Engineer: The target is a DUF4304 domain-containing protein from Weeksellaceae, possibly just one domain of it, with this sequence: MNASEFFLFKLNQYLSEKGFKFLKSKKIFTKEIAGAEFIIQIKFDGRGGLTVLDWVRLIIKTNKEIIASKMYKNEITENGRLRFPTMYSQKALDYANKMNLKKLSEMNFEEKYPASRIISAFENFIHFLENDAIEFFTEKHFR

The starting design is a 76-residue minibinder: DVDKKVKEIVDKVKKIKKKTKTYEEKKKFDDALFEILNKLSERLEKVIKSGKTDEATKKEIEFLNKLIMALMDLID

Predicted starting complex, target first:
């Protein structure tokens, strides 16, 4: 299991309790409420596996038509913190940033993705869901 | 007509995507497509909020919907 699979496994546990289904082939989480489909799509940065959430897309569909969507790029927000922090250890991040993919691929899983970084990235993403995602879905669907 | 117009745009974007070879080129393509998708989404919301129900507006909503969905499939 690589880091993205572990992250998605944890995320599916969380989102399934909220009524979302994970559609693995489309890499989306979807929930239907009162004739509307609420969709969360996650894209990981593809450099040497799964380092950073690159962006998140929120979509509301009614009758199979998009009525609202928003993409959240991984960028530094107004509070000075990265929207989606990396799961990479600092050493792995340094190799990735310098495009030293050979040394990055030589790192074992735990050296590359320490558990503390994975847990922190997941907790940060849950905070994003509970604030930004809920606000978007509430504002665009319910007014 | 909407379907033909959408296909024409998507085919041109697919041709550009196929020319990207390096990670950096693919990243730049995704970033540019991301910006286009945000602008299309903003336009869609504006058109929906206008409340207009005439045929030209319905065609624009259909066009934006189909184009957004097709372009979203091209982001890696």
């Amino acid at each position: 299991m690589n880091a993205s699979e572990f992250f998605l496994f944890k995320l599916n546990q969380y989102l399934s309790e909220k009524g979302f289904k994970f559609l693995k082939s489309k890499k989306i989480f979807t929930k239907e409420i009162a004739g509307a489909e609420f969709i969360i799509q996650i894209k990981f940065d593809g450099r040497g596996g799964l380092t950073v959430l690159d962006w998140v897309r929120l979509i509301i569909k009614t009758n199979k038509e998009i009525i609202a969507s928003k993409m959240y790029k991984n960028e530094i927000t107004e509070n000075g913190r990265l929207r989606f922090p990396t799961m990479y250890s600092q050493k792995a991040l340094d190799y990735a940033n310098k495009m030293n993919l050979k040394k990055l691929s030589e790192m074992n899983f735990e050296e590359k993705y320490p558990a503390s970084r994975i847990i922190s990235a997941f907790e940060n993403f849950i905070h994003f869901l509970e604030n930004d995602a809920i606000e978007f879905f509430t504002e665009k669907h319910f007014r | 007509d909407v379907d033909k117009k959408v296909k024409e745009i998507v085919d041109k974007v697919k041709k550009i995507k196929k020319k990207t070879k390096t990670y950096e080129e693919k990243k730049k393509f995704d970033d540019a497509l991301f910006e286009i998708l945000n602008k299309l989404s903003e336009r869609l919301e504006k058109v929906i909020k206008s409340g207009k129900t005439d045929e030209a507006t319905k065609k624009e909503i259909e066009f934006l919907n189909k184009l957004i969905m097709a372009l979203m499939d091209l982001i890696d």

How does it sit on the target?

Analyst: It has no dependable placement, so none of its contacts can be named with confidence. All structures and binding changes here are computed predictions, not experimental observations.

Engineer: The starting design is the current lead, then. What does p.Leu44Arg, in the binder's second helix, do in the first round?

Analyst: Leu44 has no assignable partner on the target. Predicted affinity falls with arginine, and the placement stays uncertain. Trading a hydrophobic side chain for a charged one may cost packing, but there are no reliable contacts to confirm that.

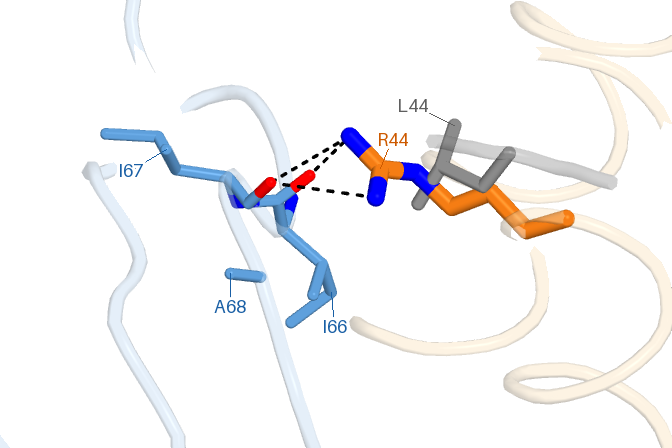
The binder's p.Leu44Arg substitution, with the old side chain in gray, the new one in orange, and target Ile66, Ile67 and Ala68 in blue. Dashes in these pictures mark polar contacts in a single prediction; the discussion ignores those that don't recur across predictions.

Engineer: And p.Glu45Trp, one position along?

Analyst: What Glu45 touches in the starting design is unknown. The substitution is predicted to weaken binding. A bulky aromatic ring replaces an acid without settling the binder anywhere, which leaves the cause open.

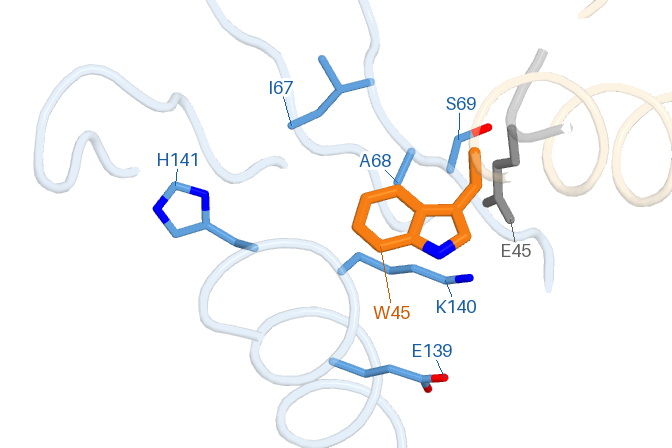
Binder substitution p.Glu45Trp, shown with target residues including Ile67, Ser69 and Lys140.

Engineer: What about p.Lys27Ile, earlier in that helix?

Analyst: Lys27 has no trustworthy contacts at this stage, and predicted binding is reduced when it becomes isoleucine. The pose remains unresolved. Isoleucine removes a positive charge and shortens the side chain, but I cannot say which matters.

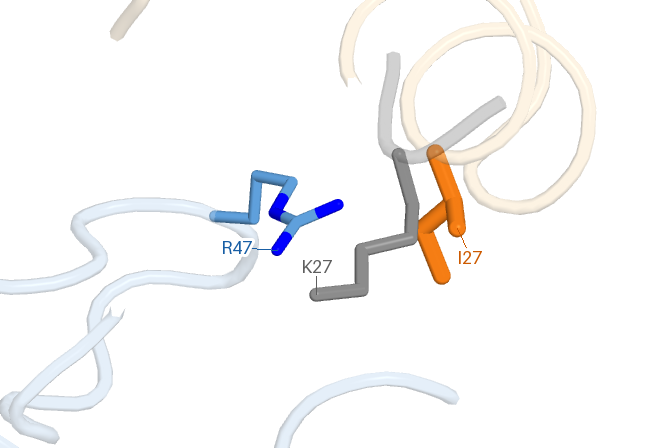
The p.Lys27Ile site and target Arg47, with the old binder superimposed on the new pose.

Engineer: How does p.Tyr23Leu fare?

Analyst: Tyr23 cannot be paired with any target residue in the current lead. Leucine is predicted to destabilize the complex. It gives up the aromatic ring and the hydroxyl, though with neither design firmly placed, no particular lost interaction explains the result.

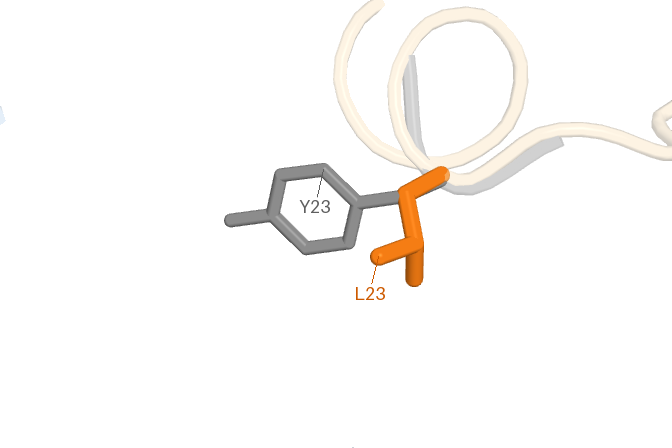
The p.Tyr23Leu site, with the old binder overlaid on the new pose and no target residue near enough to draw.

Engineer: The next round returns to binder position 44 with p.Leu44Met. What happens?

Analyst: The leucine's partners are still undefined. Predicted affinity falls, and methionine brings no clear binding mode. Both residues are hydrophobic, so that property alone seems insufficient here, and shape or flexibility may also count.

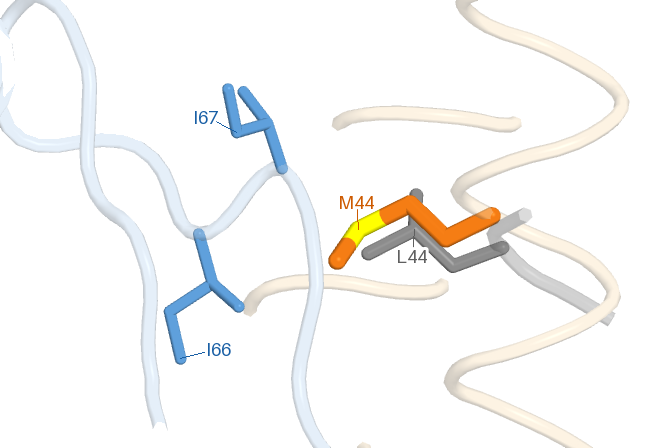
Binder substitution p.Leu44Met beside target Ile66 and Ile67.

Engineer: What does p.Ser41Tyr do, also in the second helix?

Analyst: Ser41 has no established contact in the starting design. Tyrosine is predicted to weaken binding. Its much larger side chain might be hard to accommodate, but the arrangement is too uncertain to identify a clash.

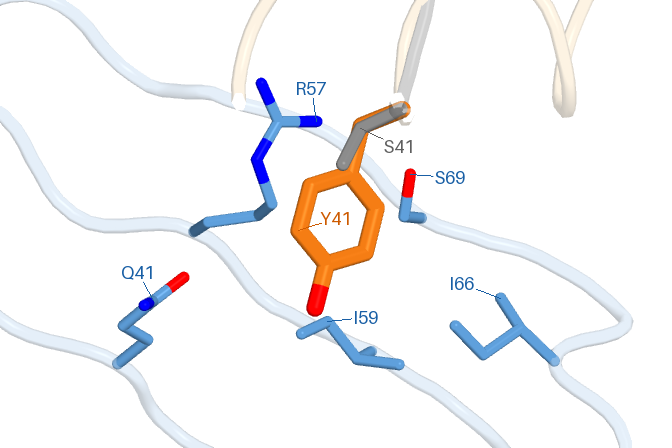
The p.Ser41Tyr site with target residues including Arg57, Ile59 and Ser69, the old binder superimposed on the new pose.

Engineer: And p.Asp31Glu, in the same helix?

Analyst: Asp31 likewise has no partner I can name yet. Predicted binding is reduced. Glutamate keeps the charge and adds a methylene group, and the binder still lacks a reliable position, so the contacts offer no explanation.

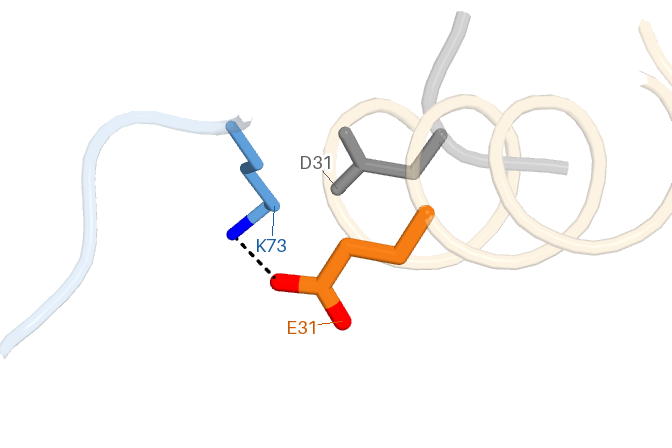
Binder substitution p.Asp31Glu, drawn with target Lys73.

Engineer: What is the prediction for p.Leu44Glu?

Analyst: The comparison is again with Leu44 and its unresolved surroundings. Glutamate is predicted to destabilize the complex, and the pose stays doubtful. Arginine, methionine and glutamate all trail leucine, which suggests a preference for a branched hydrophobic side chain. The starting design remains the current lead.

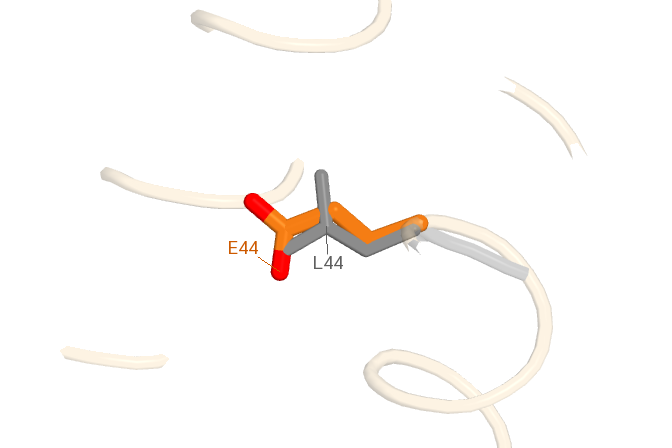
The p.Leu44Glu site, with the old binder overlaid on the new pose and no target residue within drawing range.

Engineer: How about p.Ile75Gln, in the loop at the binder's C-terminal end?

Analyst: Ile75 has no dependable contacts. With glutamine, predicted affinity rises sharply, and the binder takes up a well-defined position. Gln75 rests against target Trp55 and Met71 and hydrogen-bonds to target Arg57. Its amide can accept a hydrogen bond where isoleucine's side chain cannot, while its methylenes still offer some packing, which plausibly suits this mixed patch of the target's strands. This design becomes the current lead.

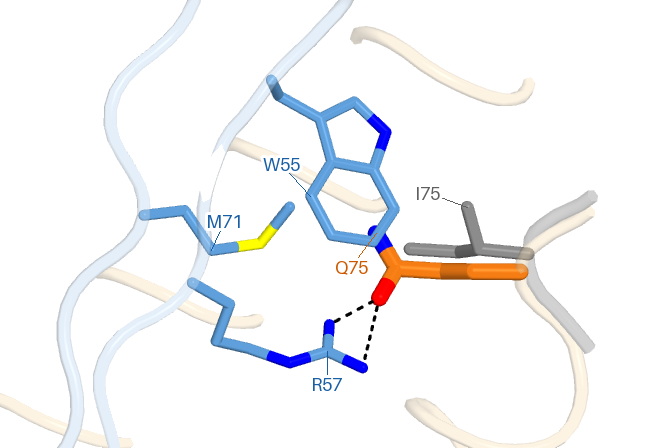
Binder substitution p.Ile75Gln with target Trp55, Arg57 and Met71.

Engineer: With Gln75 carried forward, what does p.Phe34Glu do?

Analyst: Phe34, in the second helix, lies against target Met71, Tyr72 and Lys73. The substitution is predicted to weaken binding greatly, and the binder can no longer be placed reliably. Glutamate probably strips away important nonpolar contact and puts a charge where it is poorly solvated, even with a lysine nearby. It is not kept.

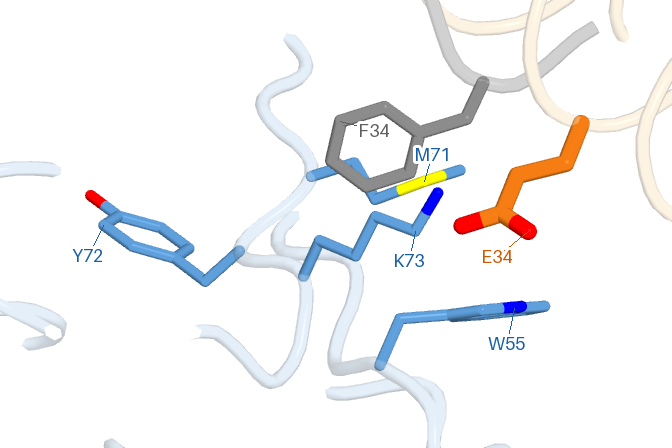
Binder substitution p.Phe34Glu among target Trp55, Met71, Tyr72 and Lys73.

Engineer: What comes of p.Ser41Asp?

Analyst: In the current lead, binder Ser41 touches target Ser69 and hydrogen-bonds to it. Predicted affinity falls with aspartate. Asp41 keeps those interactions and even adds a salt bridge to target Arg57. Elsewhere, however, binder Asn38 loses its hydrogen bond to the backbone of target Met71, and binder Met72 loses contact with target Ile66. Those losses may outweigh the new charge pair, and Ser41 stays.

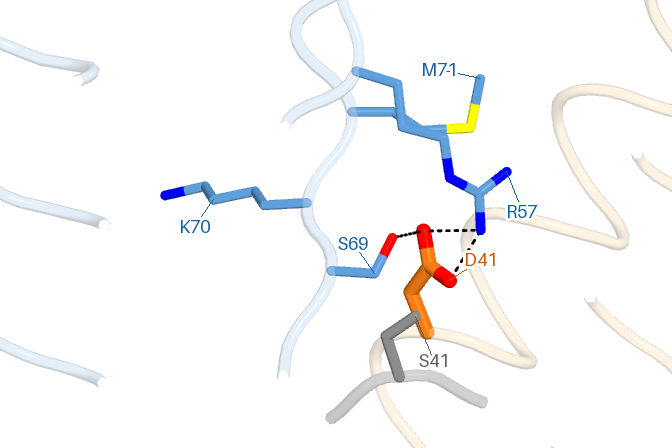
Binder substitution p.Ser41Asp with target Arg57, Ser69, Lys70 and Met71.

Engineer: And p.Phe34Ile?

Analyst: The phenylalanine again starts against target Met71, Tyr72 and Lys73. Isoleucine is predicted to stabilize the complex substantially. Ile34 nestles against target Trp55 and Met71, and binder Tyr23 gains contact with target Arg47. Binder Asp30 also comes close to target Asp54, a potentially repulsive pairing. Taken with the glutamate result, this suggests that the site needs a hydrophobic residue and that a compact, branched one fits better than a ring. Ile34 joins Gln75 in the current lead.

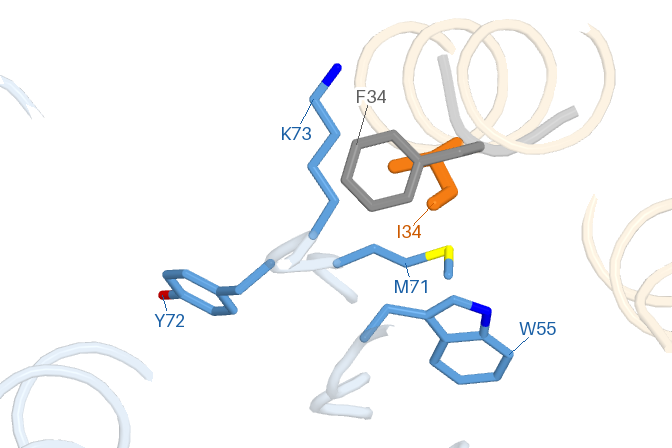
Binder substitution p.Phe34Ile among target Trp55, Met71, Tyr72 and Lys73.

Engineer: What about its neighbour, with p.Glu35Asp?

Analyst: Glu35 makes no consistent contact with the target. Predicted binding is improved by aspartate. Asp35 forms a salt bridge with target Lys73, and binder Ile34 now touches that lysine too, although binder Ser41 loses its packing against target Ser69. The charge is the same, so the likely advantage is a shorter, less mobile side chain holding the carboxylate in a useful place. Asp35 is carried forward.

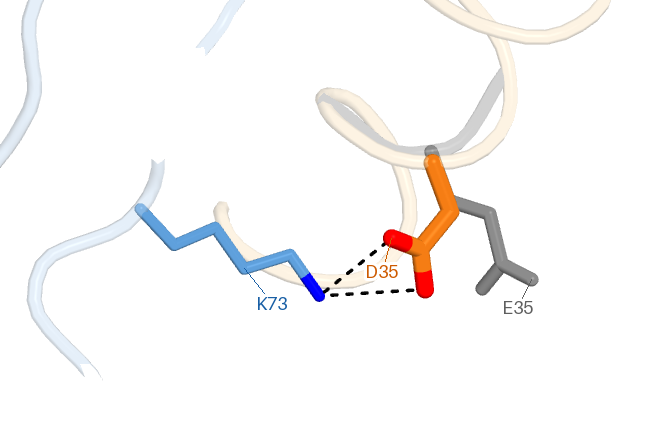
Binder substitution p.Glu35Asp beside target Lys73.

Engineer: This round has p.Met72Val, in the third helix. How does it compare?

Analyst: Binder Met72 stretches across target Arg57, Ile59 and Ile66. Predicted affinity falls steeply with valine. Val72 reaches only Arg57, and although binder Ser41 regains its packing against target Ser69, that evidently does not compensate. Methionine's length seems necessary to cover the two isoleucines, so the current lead keeps it.

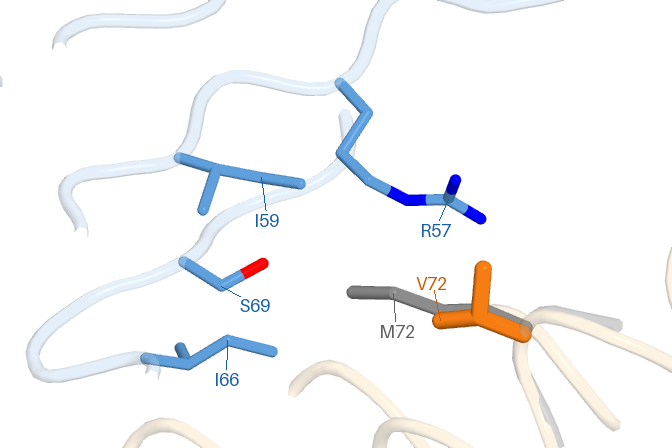
Binder substitution p.Met72Val with target Arg57, Ile59, Ile66 and Ser69.

Engineer: What happens with p.Asp31Gln?

Analyst: Binder Asp31 now sits against target Lys73 and shares a backbone-mediated hydrogen bond with it. Glutamine is predicted to weaken binding. Gln31 still touches Lys73 and hydrogen-bonds to it, so the contacts explain little. Losing negative charge near the lysine could contribute, but glutamate also fared worse in the starting design, so aspartate's short length may matter as well. Asp31 stays.

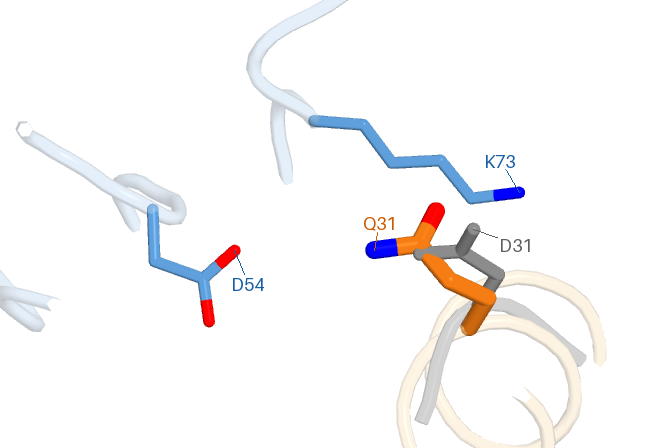
Binder substitution p.Asp31Gln with target Asp54 and Lys73.

Engineer: And p.Leu44Val?

Analyst: In the current lead, Leu44 leans on target Ile66 and Ile67. Predicted binding is essentially unchanged. Val44 only grazes those residues, while binder Ser41 regains packing with target Ser69 and binder Tyr23 loses packing with target Asp45. Valine may be tolerated because it is branched and hydrophobic, unlike the earlier replacements, which each lacked at least one of those traits. Those were made in the starting design, though, so the comparison is loose. Leu44 is retained.

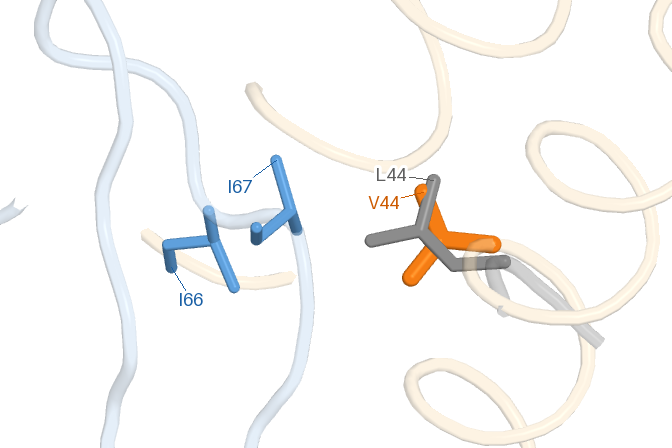
Binder substitution p.Leu44Val beside target Ile66 and Ile67.

Engineer: What does p.Glu45Arg do?

Analyst: Binder Glu45 lies against Lys140, on a target helix, and forms a salt bridge with it. Arginine is predicted to destabilize the complex. Arg45 still touches Lys140 but now sets one positive charge beside another, and binder Tyr23 loses its hydrogen bond and packing with target Asp45. Losing the acid is a plausible cause that would also fit the earlier tryptophan result, although that design had no clear pose. Glu45 stays.

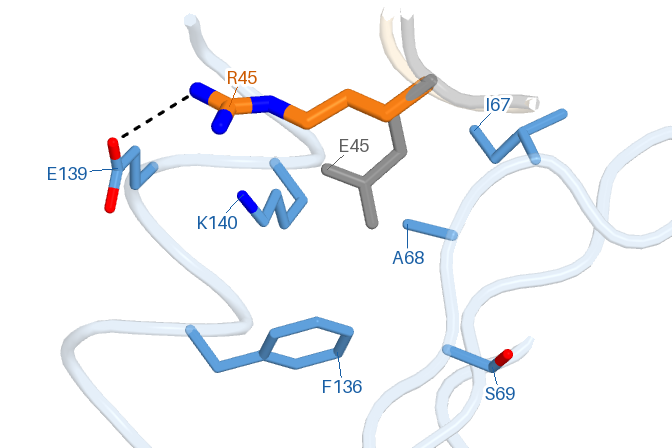
Binder substitution p.Glu45Arg with target residues including Phe136, Glu139 and Lys140.

Engineer: Which design is best overall?

Analyst: The one carrying p.Phe34Ile, p.Glu35Asp and p.Ile75Gln. Its predicted binding is greatly improved over the start, and its interface is modelled with confidence. Its sequence is: DVDKKVKEIVDKVKKIKKKTKTYEEKKKFDDALIDILNKLSERLEKVIKSGKTDEATKKEIEFLNKLIMALMDLQD

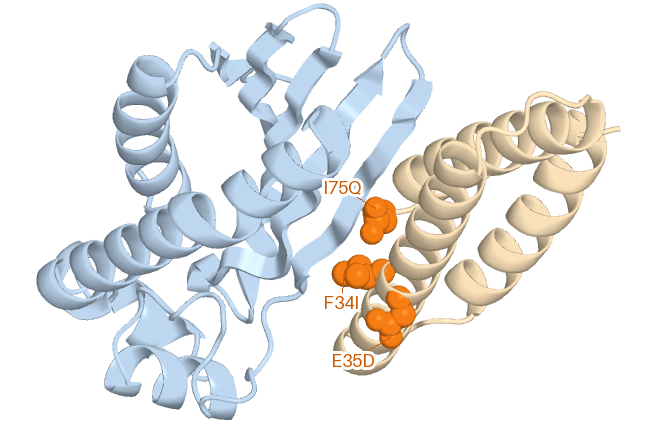
The whole final complex, with the target in pale blue, the binder in pale orange, and the side chains that differ from the start as orange spheres.

Engineer: So what does this target want from a binder?

Analyst: The predictions favor well-fitted hydrophobic side chains laid across its strands. Binder Ile34 covers target Trp55 and Met71, with binder Leu37 also against Met71. The long binder Met72 reaches target Ile59 and Ile66. Binder Leu44, Ile48 and Met69 share the patch at target Ile66 and Ile67, and valine is tolerated at position 44.

Around these, they favor polar groups of the right length and charge. Binder Gln75 hydrogen-bonds to target Arg57, and the small binder Ser41 to target Ser69. Short acids at binder positions 31 and 35 sit by target Lys73, while binder Glu45 pairs with target Lys140 and binder Lys27 with target Asp54. Binder Tyr23 hydrogen-bonds to target Asp45, and binder Asn38 and Asn65 to the target backbone at Met71 and Ile66, respectively. Binder positions 37, 38, 48, 65 and 69 were never varied, so their roles rest on modelled contacts alone.

The predictions disfavor an acid at binder position 34, where isoleucine also far outdoes phenylalanine, and a short side chain at 72. They also argue against enlarging 31 or 41, putting a charge at 44, and removing the acid at 45. A new salt bridge appears worthwhile only when the main contacts around it survive.